# A nanobody against a parabasalid ubiquitin family protein

The target is a ubiquitin family protein from Parabasalia.

Target sequence, possibly one domain of the protein: MLIYVHTVSGRKHQLEVEPSITIAAIKEELLQREGISIEQQRLLFRGQNLTDNQTVETAHISAGEVLHMVLALRAG

Starting nanobody, numbered sequentially along the chain: QVQLQESGGGLVQPGGSLRLSCIASGRSISDYNVGWFRQVPGKERTFVSGISKDNDEEYYVNSVKGRFTISRDRAKNTVYLQMNSLKPEDTAVYYCAASEDWYEFDYWGQGTQVTVSS

Every structure and effect described here comes from computer prediction, with no binding measured.

## CDR2 beside the target's tail

The starting nanobody is the initial template, the design each mutant is built on and compared with. The first substitution is asparagine 55 to aspartate, in CDR2, where the asparagine only grazes the target's Leu73 and Arg74. The mutant ranks worse. The model cannot place it confidently, and such slight contacts do not explain why.

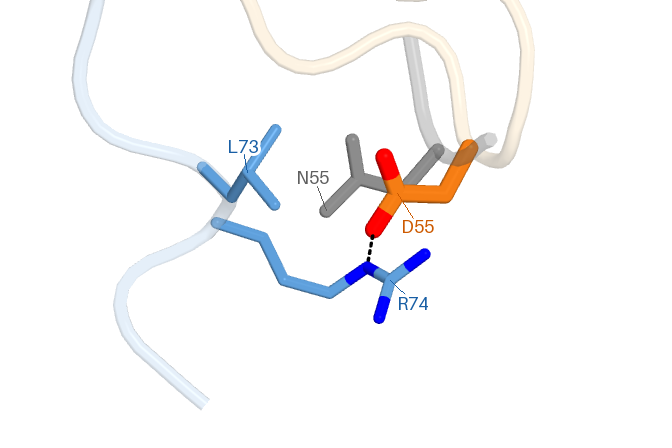
Asparagine 55 to aspartate near the target's Leu73 and Arg74, with the old side chain gray, the new one orange and target residues blue. Here and below, any dashes link polar atoms that lie close in one sampled model; the discussion ignores those that don't recur across predictions.

Next, serine 52 to tryptophan in CDR2 is paired with phenylalanine 105 to threonine in CDR3. The serine has no consistent target contact, and the phenylalanine brushes the target's Val8. This pair scores below the template. Its placement is uncertain; either added bulk at 52 or lost hydrophobic surface at 105 could be responsible.

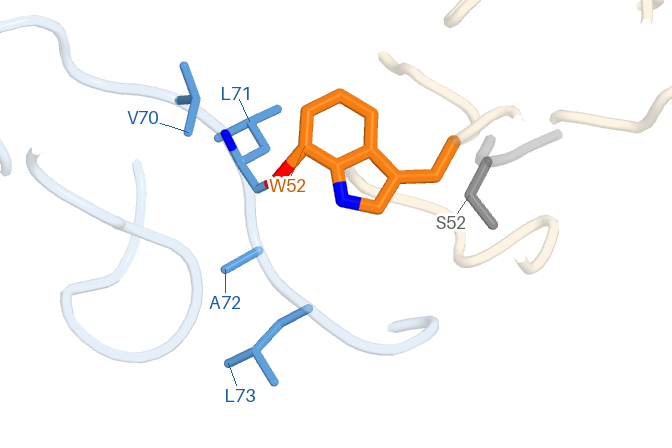
Serine 52 to tryptophan, with target residues Val70 to Leu73.

## CDR3 and the hydrophobic face around Val70

Tryptophan 102 to methionine replaces a CDR3 ring that rests against the target's Val70 and Leu71. Predicted binding is weaker, with no reliable binding geometry. Methionine is hydrophobic too, but its thin, flexible chain probably cannot cover these residues as a broad indole does.

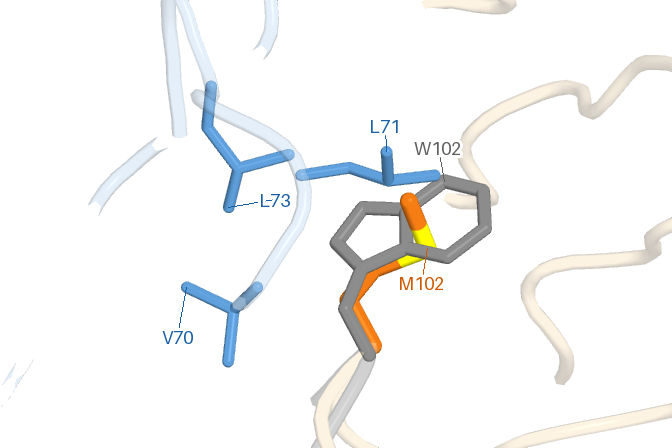
Tryptophan 102 to methionine, with the target's Val70, Leu71 and Leu73.

Tyrosine 59 to serine comes with tryptophan 102 to leucine. The CDR2 tyrosine lies against the target's Gln40, Leu71 and Ala72 and hydrogen-bonds to the Ala72 backbone, while the tryptophan covers Val70 and Leu71. The mutant underperforms in silico, and its position on the target is unresolved. Both rings around the target's Leu71 are gone, so their separate costs are unknown.

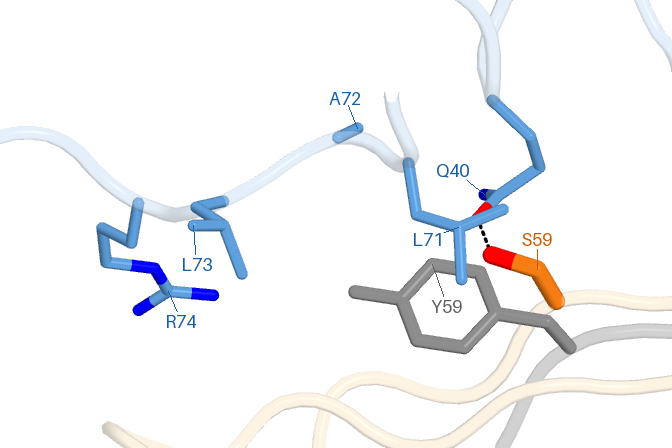
Tyrosine 59 to serine, with the target's Gln40 and Leu71 to Arg74.

Another mutant combines tyrosine 59 to leucine with tyrosine 103 to leucine. Besides the contacts of the binder's Tyr59, this involves a CDR3 ring that meets the target's Leu44, His68 and Val70 and hydrogen-bonds to His68. The combination is expected to hurt. No dependable complex emerges, and the result cannot be assigned to either leucine.

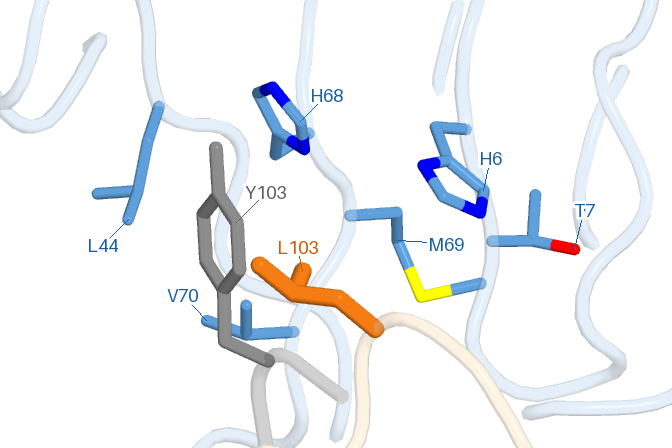
Tyrosine 103 to leucine, with target residues including Leu44, His68 and Val70.

Tryptophan 102 to alanine reduces the side chain over the target's Val70 and Leu71 to a methyl group. It ranks worse, again without a trustworthy placement. Together with the methionine result, this suggests that the indole itself matters.

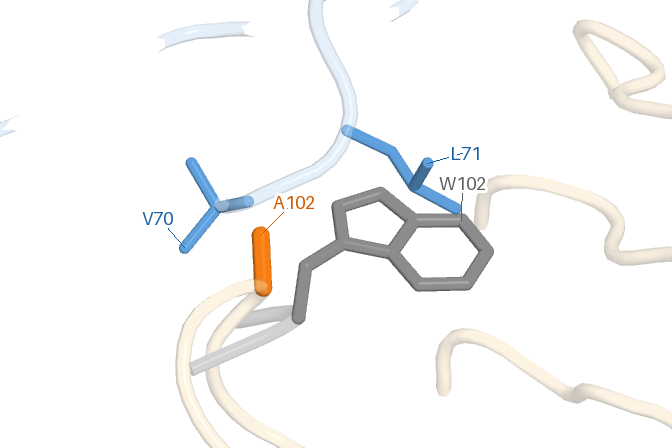
Tryptophan 102 to alanine, laid onto the template's pose, with the target's Val70 and Leu71.

Aspartate 54 to leucine, at a CDR2 position with no stable target contact, accompanies tyrosine 103 to asparagine, facing the target's Leu44, His68 and Val70. The template outperforms this mutant in silico. The new complex is poorly defined. A small polar amide may suit that largely hydrophobic patch badly, although the leucine could also contribute.

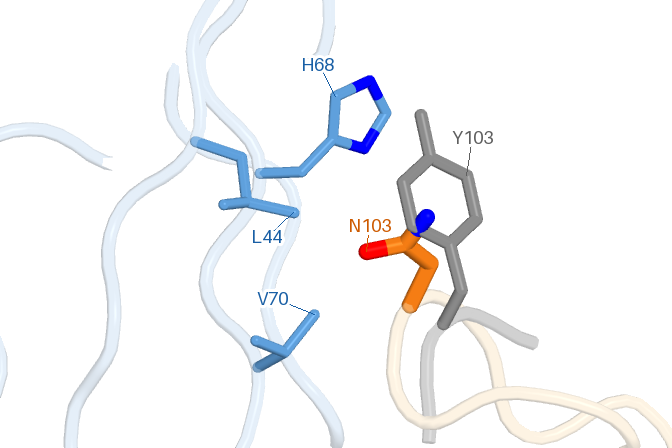
Tyrosine 103 to asparagine, with the target's Leu44, His68 and Val70.

Glutamate 57 to aspartate is tested with tyrosine 103 to isoleucine. The CDR2 glutamate lies along the target's Arg74, forming a salt bridge and a hydrogen bond to its backbone; the tyrosine occupies the patch just described. Predicted binding is far stronger, and this mutant becomes the template.

The binder's Asp57 still touches Arg74 but makes neither bond, and Ile103 contacts only the target's Val70. Elsewhere, the binder's Phe47 and Phe105 settle against the target's Ser9 and Val8, respectively, while its Glu44 loses a salt bridge to the target's Arg11. A compact hydrophobic residue at 103 may let the surfaces fit together better despite the lost polar bonds, but the two substitutions share the credit.

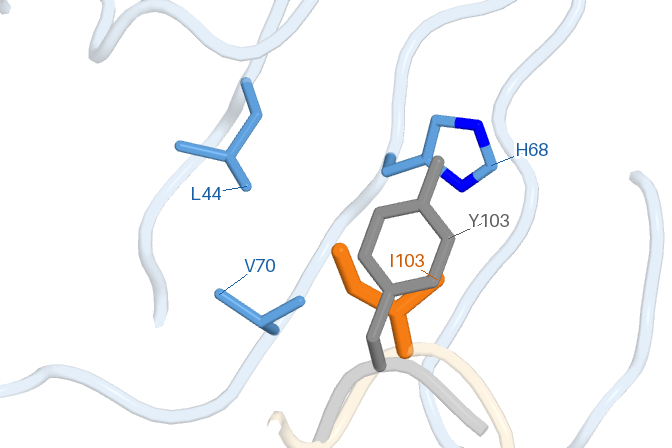
Tyrosine 103 to isoleucine, with the target's Leu44, His68 and Val70.

## Positions 57 to 59 of CDR2

Aspartate 57 to asparagine is combined with tyrosine 59 to tryptophan. In this template, the aspartate touches the target's Arg74, and the tyrosine touches Gln40 and Leu71 while bonding to the Ala72 backbone. The mutant scores far below the template. Yet the binder's Asn57 hydrogen-bonds to the Arg74 backbone, and Trp59 keeps the tyrosine's interactions and adds packing on the target's Ala72 and Leu73. These contacts leave the drop unexplained: a more extensive interface need not rank better.

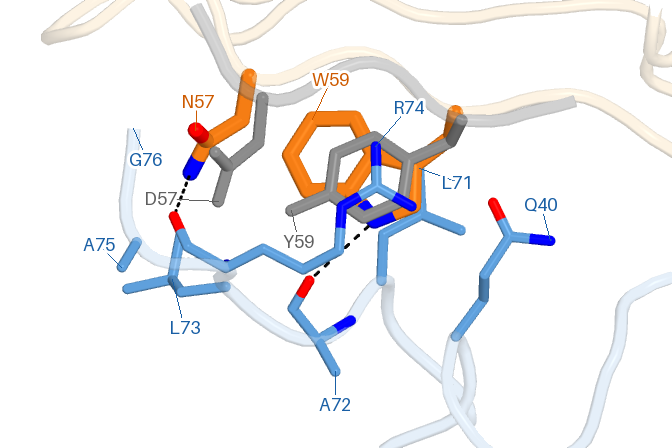
Tyrosine 59 to tryptophan and aspartate 57 to asparagine, with the target's Gln40 and Leu71 to Gly76.

Aspartate 57 to threonine, made alone, removes the negative charge beside the target's Arg74. This substitution is expected to hurt. The threonine still rests on Arg74, and the binder's Lys65 gains a hydrogen bond to the target's Ser37. The contacts offer no clear cause, though threonine's branched shape might be awkward here.

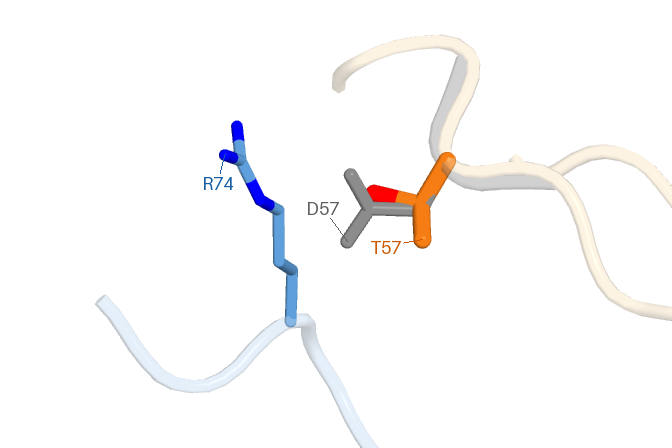
Aspartate 57 to threonine, with the target's Arg74.

Tyrosine 59 to threonine and isoleucine 103 to phenylalanine alter both loops, where the tyrosine meets the target's Gln40, Leu71 and Ala72 and the isoleucine meets Val70. The pair ranks far worse, and the model finds no convincing arrangement. Restoring a ring at 103 may undo a close fit, but the threonine's effect cannot be separated out.

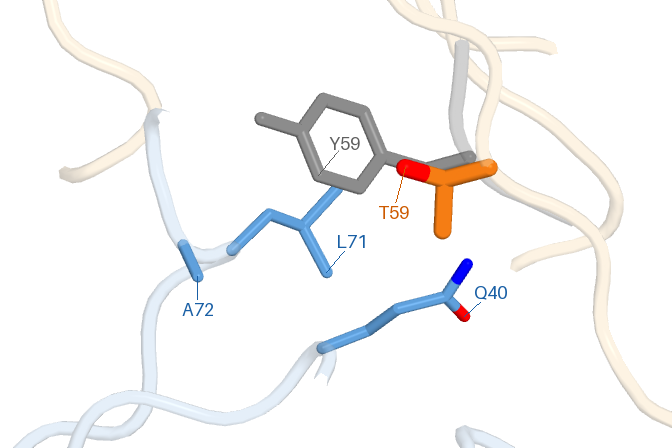
Tyrosine 59 to threonine, with the target's Gln40, Leu71 and Ala72.

Glutamate 58 to glycine joins tyrosine 59 to alanine. The glutamate just reaches the target's Gln40, and the tyrosine has the same contacts as before. Predicted binding is essentially unchanged, and the template stays. The binder's Ala59 sits against the target's Leu71 and Leu73, Gly58 skims Gln40 and Leu73, and the bond from the binder's Lys65 to the target's Ser37 reappears. Glycine's flexibility may let the alanine approach more closely. In this setting, at least, a ring at 59 is dispensable.

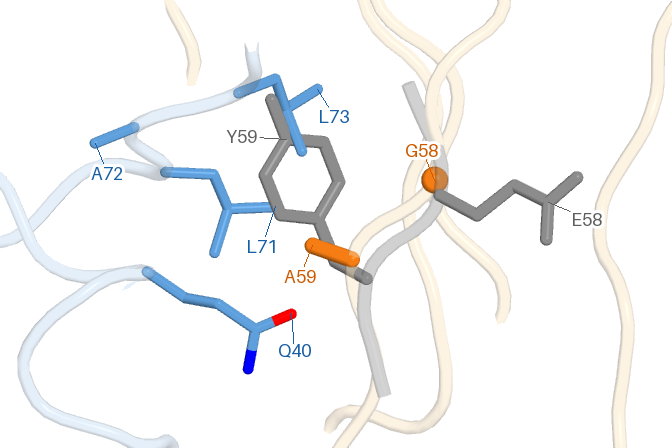
Tyrosine 59 to alanine and glutamate 58 to glycine, with the target's Gln40 and Leu71 to Leu73.

## CDR3 across Val8 and Val70

Phenylalanine 105 to leucine changes a side chain lying against the target's Val8. The mutant outperforms the template in silico and takes its place. Leucine keeps that contact, and the binder's Trp102 now reaches Val8 too. The binder's Glu44 regains its salt bridge to the target's Arg11, its Asn62 adds a hydrogen bond to the target's Gly35 backbone, and its Phe47 leaves the target's Ser9. A smaller but still hydrophobic side chain plausibly gives its neighbors room to settle.

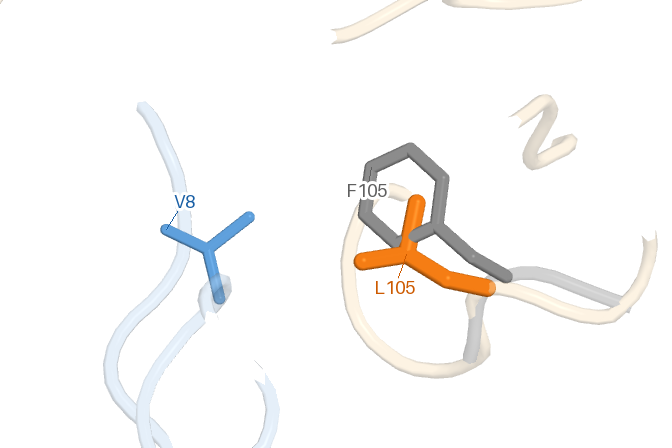
Phenylalanine 105 to leucine, with the target's Val8.

Isoleucine 103 to asparagine alters a residue that, in the current template, spans the target's Leu44, His68 and Val70. Predicted binding is much weaker. Asparagine retains only Val70, and the added bond between the binder's Asn62 and the target's Gly35 disappears. Because the two side chains are similar in size, this single substitution points to a need for nonpolar surface at 103.

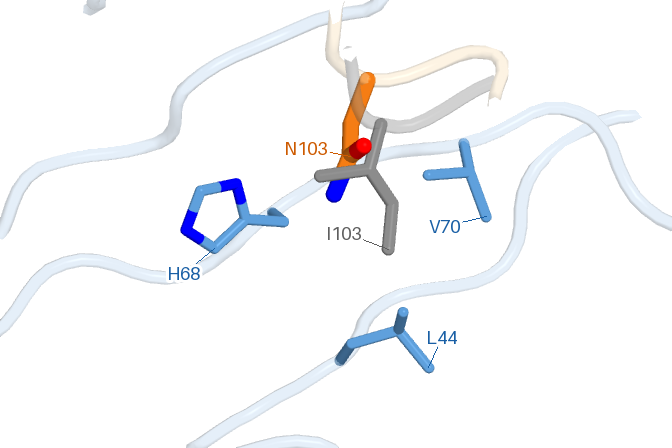
Isoleucine 103 to asparagine, with the target's Leu44, His68 and Val70.

Tryptophan 102 to valine replaces the ring now covering the target's Val8, Val70 and Leu71. It ranks far worse, with no well-defined complex. Valine is probably too short to bridge these three residues, consistent with the other replacements here.

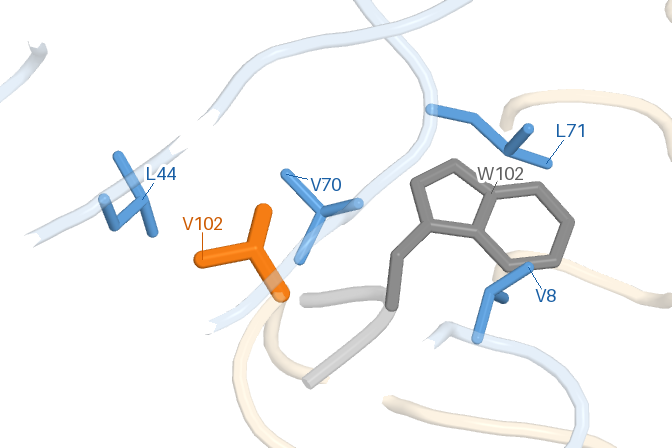
Tryptophan 102 to valine, laid onto the template's pose, with the target's Val8, Leu44, Val70 and Leu71.

## CDR2 between Gln40 and the tail

Aspartate 57 to serine is paired with tyrosine 59 to phenylalanine. Here the aspartate touches the target's Arg74 and bonds to its backbone, while the tyrosine contacts Gln40, Leu71 and Ala72 and bonds to the Ala72 backbone. The mutant scores above the template, and both substitutions are carried forward.

The binder's Ser57 merely brushes the target's Leu73, whereas Phe59 lies against Gln40, Leu71, Ala72 and Leu73. Both hydrogen bonds are gone, as are a backbone bond from the binder's Glu58 to Arg74 and the contact of its Ile103 with the target's Val70. Nonpolar packing may be worth more here than bonds to a probably mobile tail, though neither substitution is tested alone.

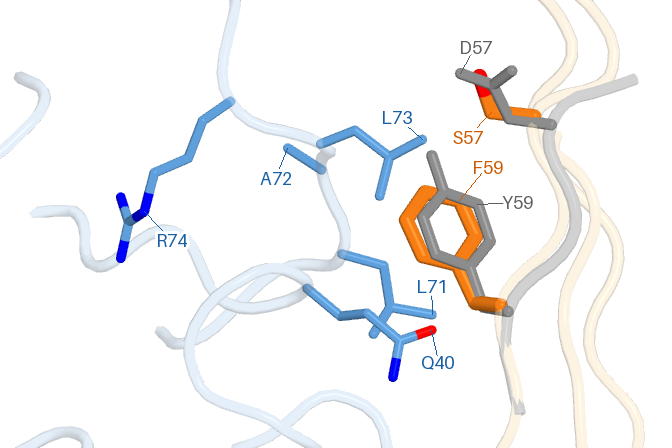
Tyrosine 59 to phenylalanine and aspartate 57 to serine, with the target's Gln40 and Leu71 to Arg74.

Phenylalanine 59 to tyrosine restores a hydroxyl beside the target's Gln40 and Leu71 to Leu73, while tryptophan 102 to glutamine puts an amide over Val8, Val70 and Leu71. Together they are expected to hurt greatly. The binder cannot be positioned with confidence. Losing the tryptophan is the likelier cause, since earlier templates accommodate tyrosine at 59.

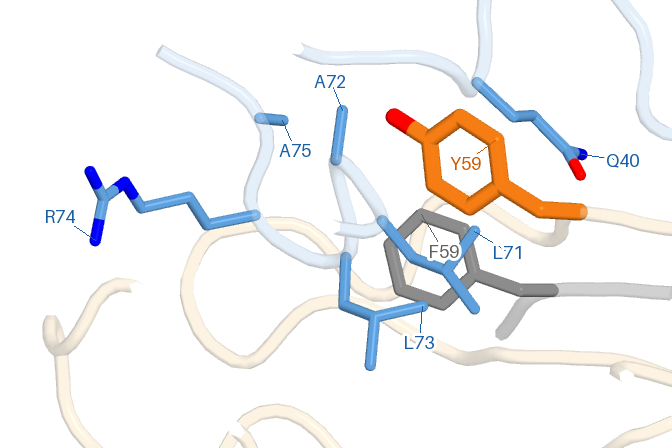
Phenylalanine 59 to tyrosine, with the target's Gln40 and Leu71 to Ala75.

Serine 57 to asparagine comes with phenylalanine 59 to histidine. The serine grazes the target's Leu73, and the phenylalanine covers Gln40 and Leu71 to Leu73. This mutant underperforms in silico. The binder's Asn57 and Asn55 both bond to the Leu73 backbone, Asn57 touches the target's Arg74, and Ile103 regains the target's Val70. His59 bonds to Gln40 and the Ala72 backbone but packs only against Leu71. The new hydrogen bonds may not repay the lost packing and the cost of stripping water from polar groups.

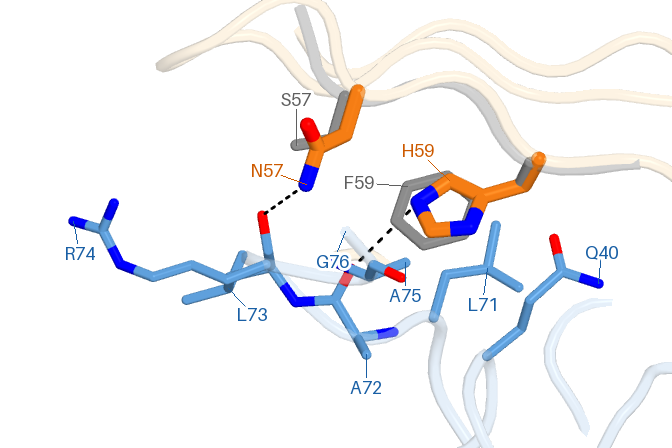
Phenylalanine 59 to histidine and serine 57 to asparagine, with the target's Gln40 and Leu71 to Gly76.

## The interface as a whole

The best design carries glutamate 57 to serine, tyrosine 59 to phenylalanine, tyrosine 103 to isoleucine and phenylalanine 105 to leucine. It ranks far better than the starting nanobody, and its interface is confidently predicted.

Final sequence: QVQLQESGGGLVQPGGSLRLSCIASGRSISDYNVGWFRQVPGKERTFVSGISKDNDSEFYVNSVKGRFTISRDRAKNTVYLQMNSLKPEDTAVYYCAASEDWIELDYWGQGTQVTVSS

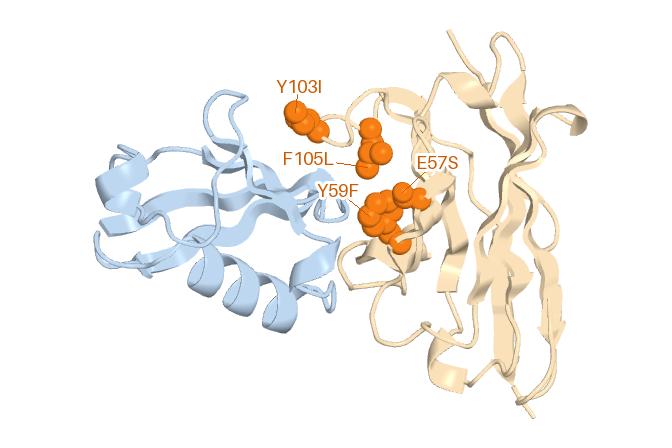
The whole final complex, with the target pale blue, the binder pale orange and side chains that differ from the start as orange spheres.

The predictions favor a binder that covers the target's hydrophobic face while keeping its framework contacts, none of which is tested by substitution. The binder's Phe37 meets the target's Val8 and Ser9, and its Phe47 meets Val8, Ile36 and Leu71. Around them, the binder's Glu44 pairs with the target's Arg11, its Tyr60 backbone bonds to Gln40, and its Val61 and Asn62 hold Gly35.

In CDR3, the predictions favor tryptophan at 102 across the target's Val8, Val70 and Leu71, isoleucine at 103 against Leu44 and His68, and leucine at 105 against Val8. In CDR2, they favor phenylalanine at 59, between the target's Gln40 and Leu71 to Leu73, together with a small serine at 57. They argue against replacing the tryptophan with anything smaller, putting a polar amide at 103, or trading nonpolar packing for extra hydrogen bonds to the target's tail.